# Nanobody design against a MerR family transcriptional regulator from Phyllobacteriaceae

Target sequence: MDADIARVTSGTPVRRTAPKQLSYIRIGELAREFDVTLRTLRFYEDKGLLRPKRKGLTRLYSEKDRERLRIILRGRKIGFPLRDMKQILDLYGSTTVSAPQVRTFLQKAKKQMDWLEQQHKEIEEAAKELSDMVRDLRNRLGHDKPAFARQVTASN

Starting nanobody (the binder), numbered sequentially along the chain: QVQLQESGGGTVQPGGSLKLSCSAAPEKGIIILAMGWFRQAPGQEREFVAGILLLFGITYYADSVKGRFTISRDNAMNAVYLQMNSVKAEDTAVYYCAAGLKGLLVSNEEEYDYWGQGTQVTVSS

Computed backbone of the complex, before any changes:
Amino acid sequence: MDADIARVTSGTPVRRTAPKQLSYIRIGELAREFDVTLRTLRFYEDKGLLRPKRKGLTRLYSEKDRERLRIILRGRKIGFPLRDMKQILDLYGSTTVSAPQVRTFLQKAKKQMDWLEQQHKEIEEAAKELSDMVRDLRNRLGHDKPAFARQVTASN
Amino acid sequence: QVQLQESGGGTVQPGGSLKLSCSAAPEKGIIILAMGWFRQAPGQEREFVAGILLLFGITYYADSVKGRFTISRDNAMNAVYLQMNSVKAEDTAVYYCAAGLKGLLVSNEEEYDYWGQGTQVTVSS
Repeated sequence: MDADIARVTSGTPVRRTAPKQLSYIRIGELAREFDVTLRTLRFYEDKGLLRPKRKGLTRLYSEKDRERLRIILRGRKIGFPLRDMKQILDLYGSTTVSAPQVRTFLQKAKKQMDWLEQQHKEIEEAAKELSDMVRDLRNRLGHDKPAFARQVTASN
Repeated sequence: QVQLQESGGGTVQPGGSLKLSCSAAPEKGIIILAMGWFRQAPGQEREFVAGILLLFGITYYADSVKGRFTISRDNAMNAVYLQMNSVKAEDTAVYYCAAGLKGLLVSNEEEYDYWGQGTQVTVSS
């Protein structure tokens, strides 16, 4: 609990000039904020991607844990494996970032981009085939009328 | 060493718009992972405005500017911009660009290793 409660309630116009660093939330609140399951958050903890503090039996998630989760979810949406997500998070942690580490990630990102481009091409091809099929079926329905109407259209 | 060059400051009427730019020139081997905008009005402490994690383009905003300001980056990721819309008198300040090599909390000044000299934004009728 911090001073932000006083600012949320009316009657105190004082503006904060610096962000607070010690806001913690519980696992249920984090799950609702990011629209993920509790099982997903526990899985990420088990894999070392999230490291909440423990106060008794309660998991407490910091601002840094929330930012780590945002990065994890964005990278997983792109299709990065969890092992690659750990490397990405290490780049943003307290560790010193080296050019070899960044080059390694660029290689992994390029491979993932190539894979996504191939999947996109395959989806486009499938959609074109289906569009052609839909057009053909619609034409068959429109050609249930007398044949001379169809011949006039076809001869033009 | 990273050199930051801000531009785009000036005078704007309340309700108007202004776009700030910050270009980064890191020395060979230096990788920037976050960039942010901070501002300082006379007699006030410097405060966070907006920030971006460059790898995935994740953006953050101070509550006072949400919905009015937008941070963005170019495709080369050498520069960031702050589009300021619907400006108010309270937005008058010197705006500083900052770059971080390892920070995760983009709203914290401690996460930034390099700072620009600032550009003045004045909102006046």

Every structure and binding outcome here is a computed prediction, and nothing has been measured.

## Round 1

What does L55→V do in the binder's CDR2?

Prediction: The variant scores about level with the starting design, which stays the running best. Valine keeps leucine's backbone hydrogen bond and contact with target Y92. The binder moves, bringing V55 against target I88 while binder L33 loses target L91, so the gain and loss may cancel.

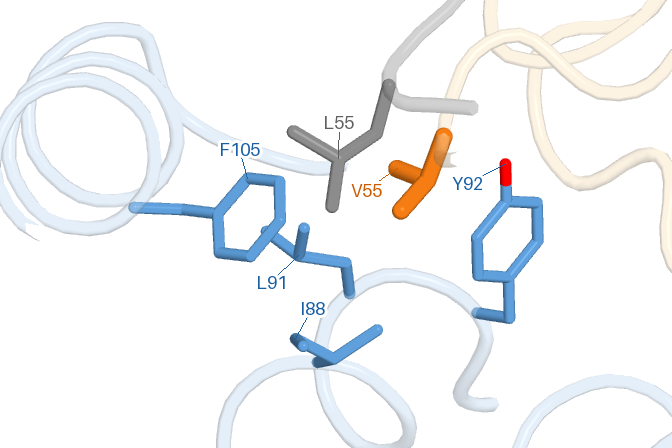
L55→V beside target I88, L91, Y92 and F105, with the old side chain gray, the new one orange and target residues blue. Throughout, dashed lines are the polar contacts of just the one model drawn; only those that persist from model to model count as bonds in the text.

## Round 2

How does the binder respond to D113→N in CDR3?

Prediction: It is predicted to bind more tightly, and N113 is carried forward. Aspartate has no lasting target contact, whereas the neutral asparagine rests against target T95, perhaps because it is easier to bury. As the binder resettles, its I30 meets target T96, I31 forms a backbone hydrogen bond with target V97, and L104 reaches target I71. Binder L33 gives up its backbone bond to target Y92.

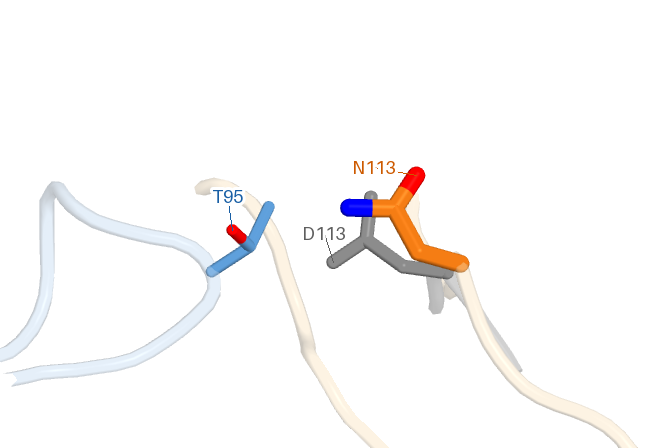
D113→N near target T95, with the old binder laid onto the new pose.

## Round 3

What follows from K102→S in CDR3?

Prediction: Predicted affinity decreases, so lysine stays. Its long side chain lies against target T95, while serine only grazes the target from Y92 to T95. The binder also moves and loses the contacts that its I30, I31 and L104 gained in round 2. Serine may be too short to steady it beside this loop.

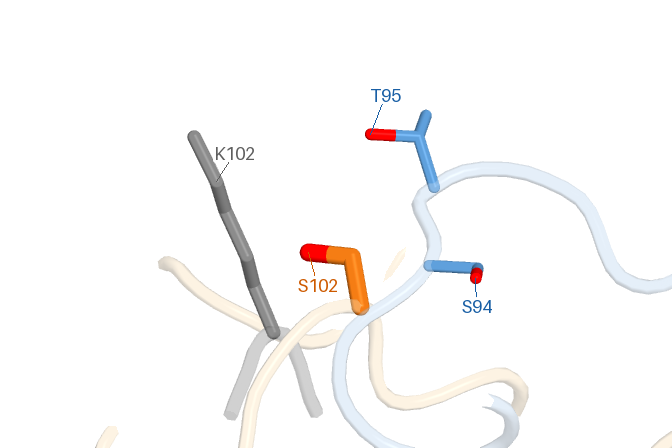
K102→S near target S94 and T95.

## Round 4

How do L55→F in CDR2 and L104→F in CDR3 fare together?

Prediction: The pair scores below the running best and is dropped. F104 keeps leucine's contacts with target E67, R68, I71 and Y92 and adds L89 and G93. F55 still touches target F105 but loses both its contact and its backbone hydrogen bond with target Y92. That loss may outweigh the added surface, though neither swap is tested alone.

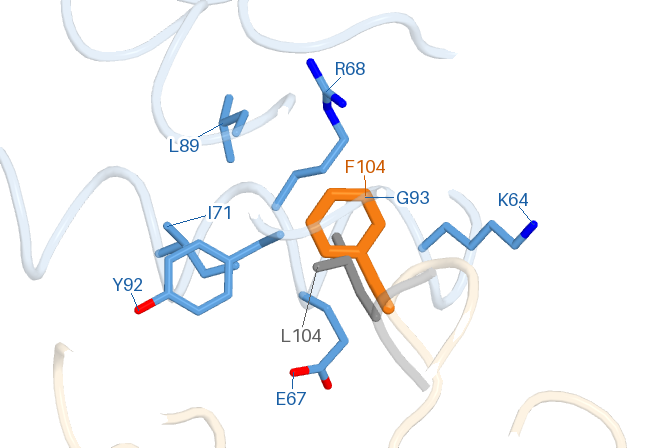
L104→F among target K64, E67, R68, I71, L89, Y92 and G93, with the old binder laid onto the new pose.

## Round 5

What happens with I58→Q in CDR2 and E109→L in CDR3?

Prediction: The variant scores far below the running best, with no reliable placement on the target, and is discarded. Binder I58 sits against target R70, I71 and R74, where a polar glutamine plausibly fits poorly. Binder E109 forms a salt bridge with target R16 that leucine cannot make. Either change could be responsible.

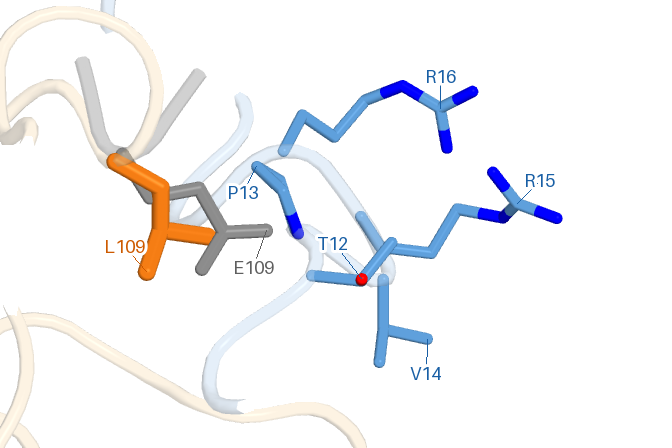
E109→L near the target stretch from T12 to R16.

## Round 6

What is the effect of Y60→P in CDR2?

Prediction: The binder is predicted to bind more weakly and keeps Y60. Tyrosine lies against target E67 and R70 and hydrogen-bonds to E67, while proline only brushes E67. Losing the broad ring probably matters, and proline may also strain the binder's backbone.

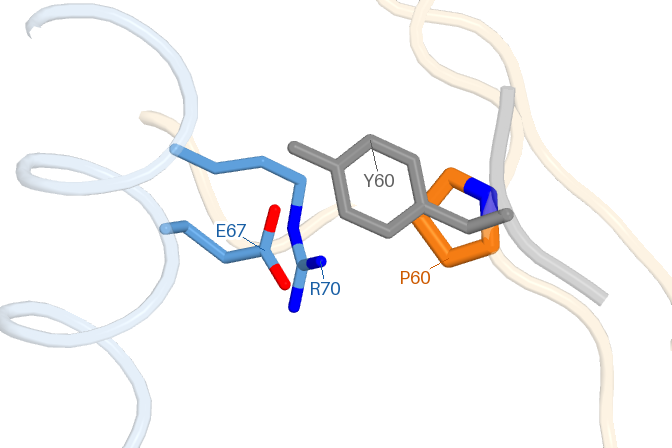
Y60→P beside target E67 and R70.

## Round 7

What comes of L54→W in CDR2?

Prediction: Predicted affinity is essentially unchanged, and the swap is not kept. Leucine hardly reaches target Y92. With tryptophan, the binder moves so that the backbones of W54 and L33 both hydrogen-bond to Y92. In exchange, binder I30 and K102 leave target T96 and T95, and binder I31 loses its bond to target V97. This looks like an even trade.

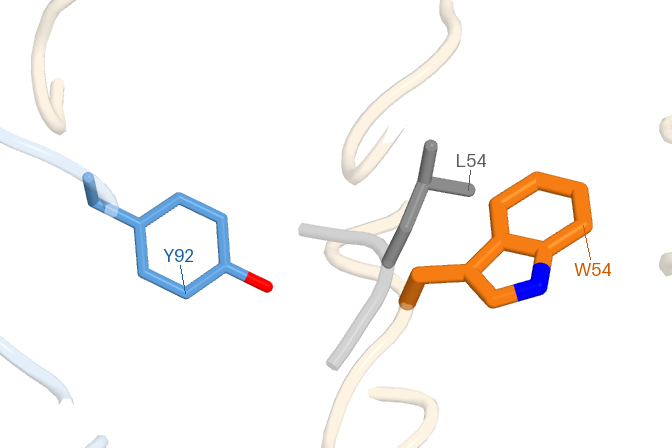
L54→W beside target Y92.

## Round 8

How does the design fare with Y60→E in CDR2 and G100→K in CDR3?

Prediction: It scores below the running best, and neither swap is kept. E60 replaces tyrosine's contacts with a salt bridge to target R70, but it sits near target E63 and E67, which probably repel it. K100 finds no lasting partner where glycine skims target T95. Binder I30, I31 and L33 also lose contacts as the binder moves, so the cost cannot be assigned to one swap.

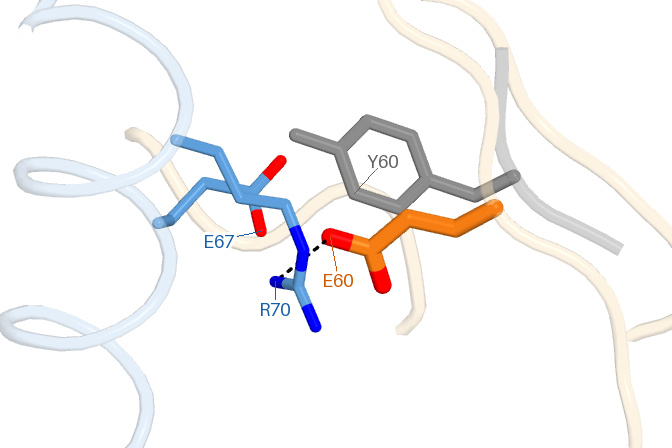
Y60→E beside target E67 and R70.

## Round 9

What does I58→T do in CDR2?

Prediction: Predicted affinity decreases sharply, no dependable complex emerges, and I58 stays. Threonine is branched like isoleucine, but it is smaller and carries a hydroxyl. Target I71 and the hydrocarbon stems of R70 and R74 appear to need a nonpolar partner, which also fits the result with glutamine in round 5.

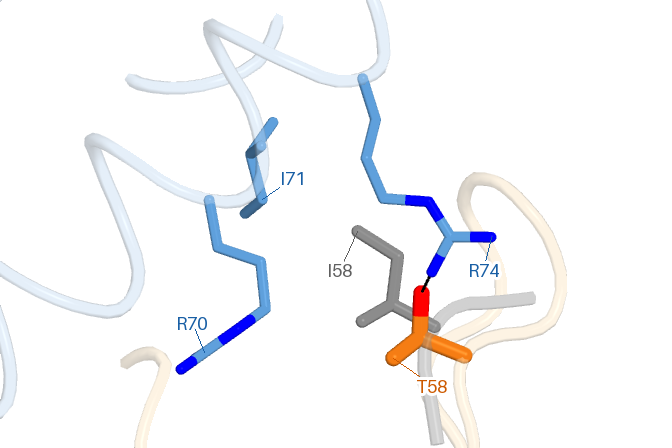
I58→T beside target R70, I71 and R74.

## Round 10

How does F56→Y in CDR2 turn out?

Prediction: The variant is predicted to bind far more weakly and cannot be placed with confidence, so F56 remains. Phenylalanine nestles among target I71, R74, G75, I78, F80 and I88, with its backbone hydrogen-bonded to R74. Tyrosine adds only a hydroxyl, which suggests that this largely nonpolar pocket lacks either room or a polar partner for it.

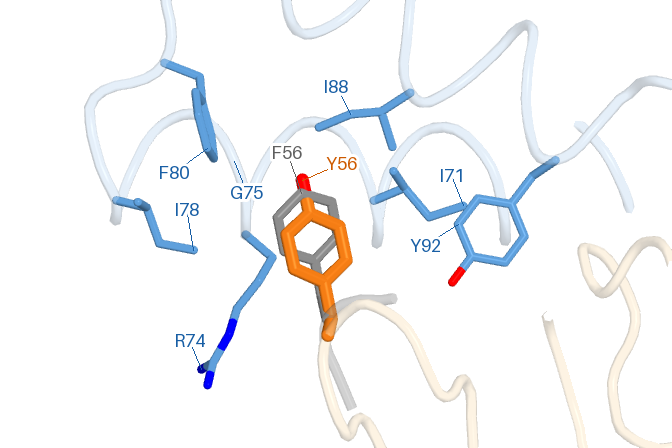
F56→Y among target I71, R74, G75, I78, F80, I88 and Y92.

## Round 11

What results from L105→W in CDR3?

Prediction: Predicted affinity increases, and this variant becomes the running best. Leucine touches target E63 and K64. Tryptophan keeps these and reaches target K20, Q21 and L22, so its large ring probably helps by spanning helix and loop. The binder also adjusts, gaining a salt bridge from its E111 to target K64 while its L104 leaves target E67.

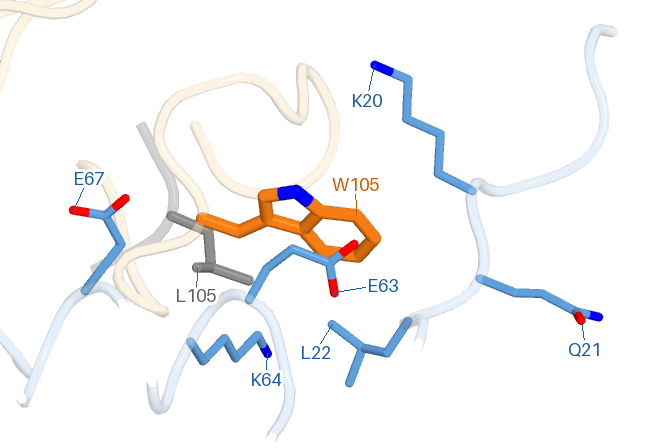
L105→W among target K20, Q21, L22, E63, K64 and E67.

## Round 12

What do L33→A in CDR1 and W105→G in CDR3 do together?

Prediction: They score far below the running best and are set aside. Binder L33 covers target L91, Y92 and V97, while alanine only skims the last two. Glycine gives up all of tryptophan's packing, although the backbones of binder G105 and V106 now bond to target E67. Binder G29, I30 and I31 lose contacts too. Removing so much nonpolar surface is the likely cause, but each swap's share is unknown.

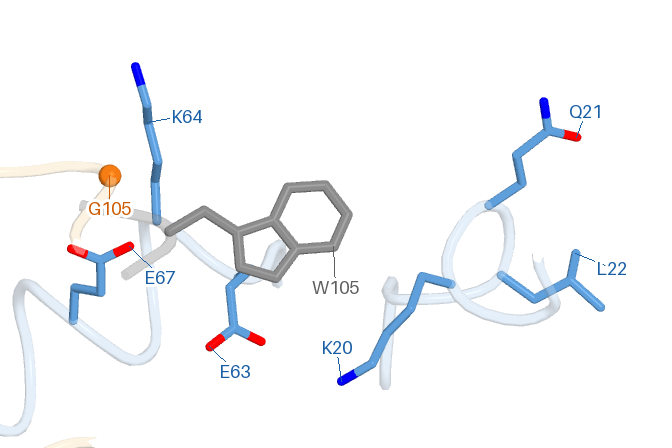
W105→G near target K20, Q21, L22, E63, K64 and E67.

## Round 13

What about L104→I with N113→I, both in CDR3?

Prediction: This variant is predicted to bind more weakly, so the running best stands. I104 retains target R68, I71 and Y92 and adds K64 and E67. I113 still touches target T95 but cannot make the hydrogen bond that asparagine now forms there. Binder W105 and V106 gain backbone bonds to target E67, while binder G29, I30 and I31 lose contacts with target A99, T96 and V97. The losses may dominate, though the swaps are not separated.

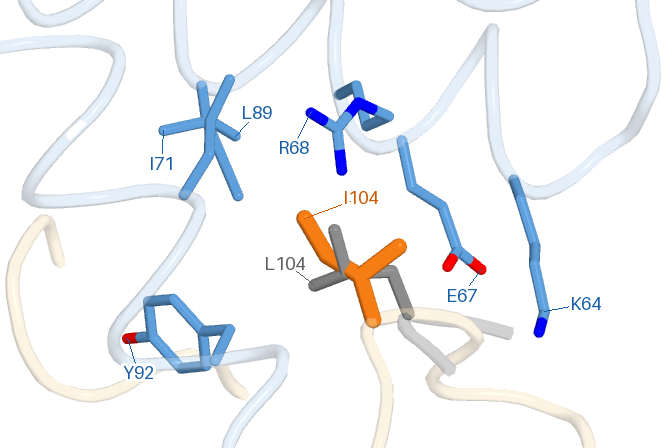
L104→I among target K64, E67, R68, I71, L89 and Y92.

## Round 14

How does K102→S fare now that the binder carries W105?

Prediction: Predicted affinity again decreases, and K102 is retained. Lysine's contact with target T95 gives way to faint ones with Y92 and S94. Binder W105 and V106 gain backbone bonds to target E67 as binder Y60 loses its hydrogen bond there. The shortened side chain and lost T95 contact are common to this round and round 3, making them a plausible cause.

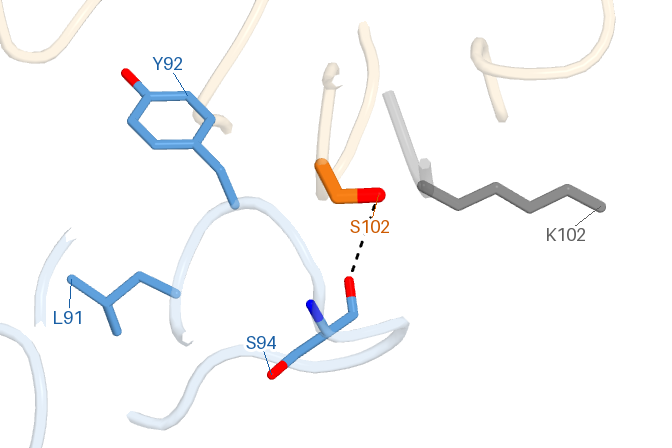
K102→S near target L91, Y92 and S94, with the old binder laid onto the new pose.

## Round 15

What happens with G57→Y in CDR2 and V106→T in CDR3?

Prediction: The pair scores above the running best, and both swaps are carried forward. Y57, like glycine, only grazes target R74. V106 has no lasting contact, but T106 rests against target E67 and hydrogen-bonds to it through both backbone and side chain. Binder S107 gains a hydrogen bond to target K20, while binder Y60 loses its bond to E67. A hydroxyl suits glutamate, so T106 is the likelier contributor, though it is not tested alone.

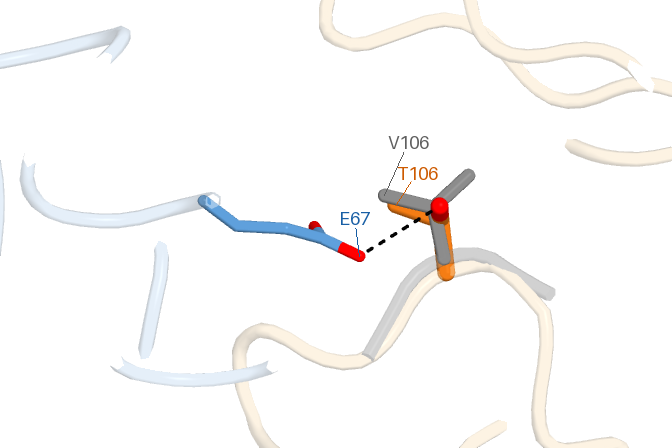
V106→T beside target E67.

## Round 16

How does L55→F in CDR2 combine with K102→S in CDR3?

Prediction: The combination is predicted to bind more weakly and is not kept. As in round 4, F55 touches target F105 but loses leucine's hold on target Y92. Binder L54 and G103 gain backbone bonds to Y92, while binder I30 and I31 lose contacts with target T96, V97 and A99. Lysine and serine both make only faint contacts here, so these do not explain serine's part.

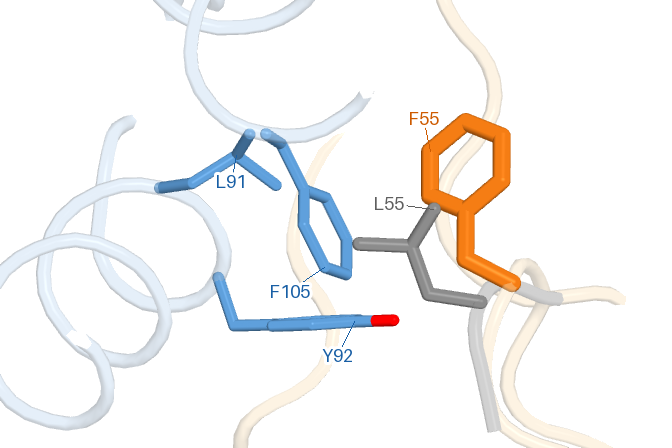
L55→F beside target L91, Y92 and F105.

## Round 17

What follows from I31→R in CDR1 with W105→G in CDR3?

Prediction: Predicted affinity decreases steeply, no credible binding position is found, and both swaps are dropped. Binder I31 sits against target V97, A99 and V102 and bonds to the backbone of V97. Arginine would bring a charge to that nonpolar patch, while glycine removes the ring spanning target K20–L22 and E63–K64. Both could plausibly contribute.

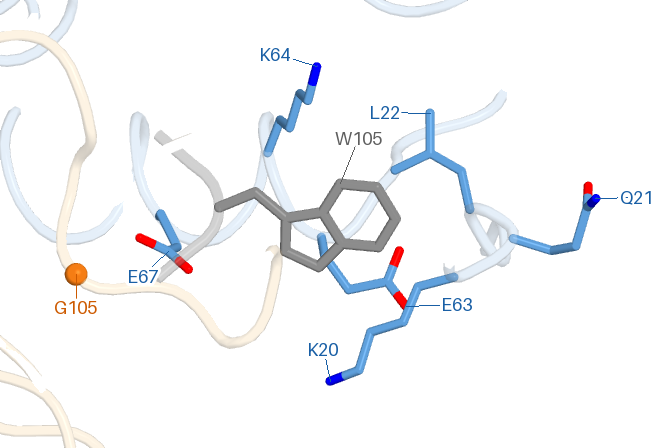
W105→G near target K20, Q21, L22, E63, K64 and E67, with the variant laid onto the earlier design's pose.

## Which design comes out best?

The round 15 design, carrying G57→Y, L105→W, V106→T and D113→N, is predicted to bind far more tightly than the start. Confidence in its modelled interface is moderate.

Final sequence: QVQLQESGGGTVQPGGSLKLSCSAAPEKGIIILAMGWFRQAPGQEREFVAGILLLFYITYYADSVKGRFTISRDNAMNAVYLQMNSVKAEDTAVYYCAAGLKGLWTSNEEEYNYWGQGTQVTVSS

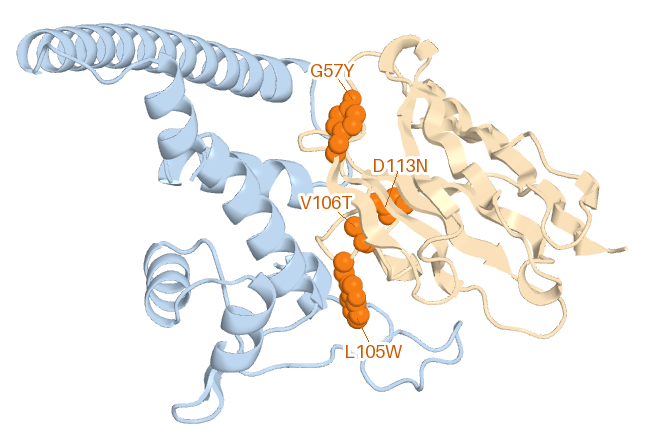
The whole final complex, with the target pale blue, the binder pale orange and the side chains that differ from the start as orange spheres.

## What does this target want from a binder?

The predictions favor a nonpolar core in CDR2, with binder F56 in the pocket lined by target I71, I78, F80 and I88, and binder I58 beside it. Binder L33, L53, L55 and L104 gather around target Y92, and binder I31 covers target V97, A99 and V102. Valine is tolerated at binder position 55, as is tryptophan at 54.

Around that core, they favor large aromatic side chains at binder positions 60 and 105, lysine at 102 and neutral asparagine at 113 against target T95. A small hydrogen-bond donor at binder position 106, facing target E67, probably helps as well.

The clearest binder changes to avoid are a hydroxyl on the F56 ring, a polar residue at 58, proline at 60 and serine at 102. Combined swaps also cast doubt on phenylalanine at 55, glutamate at 60, glycine at 105, and a charged residue at 31 or a small one at 33.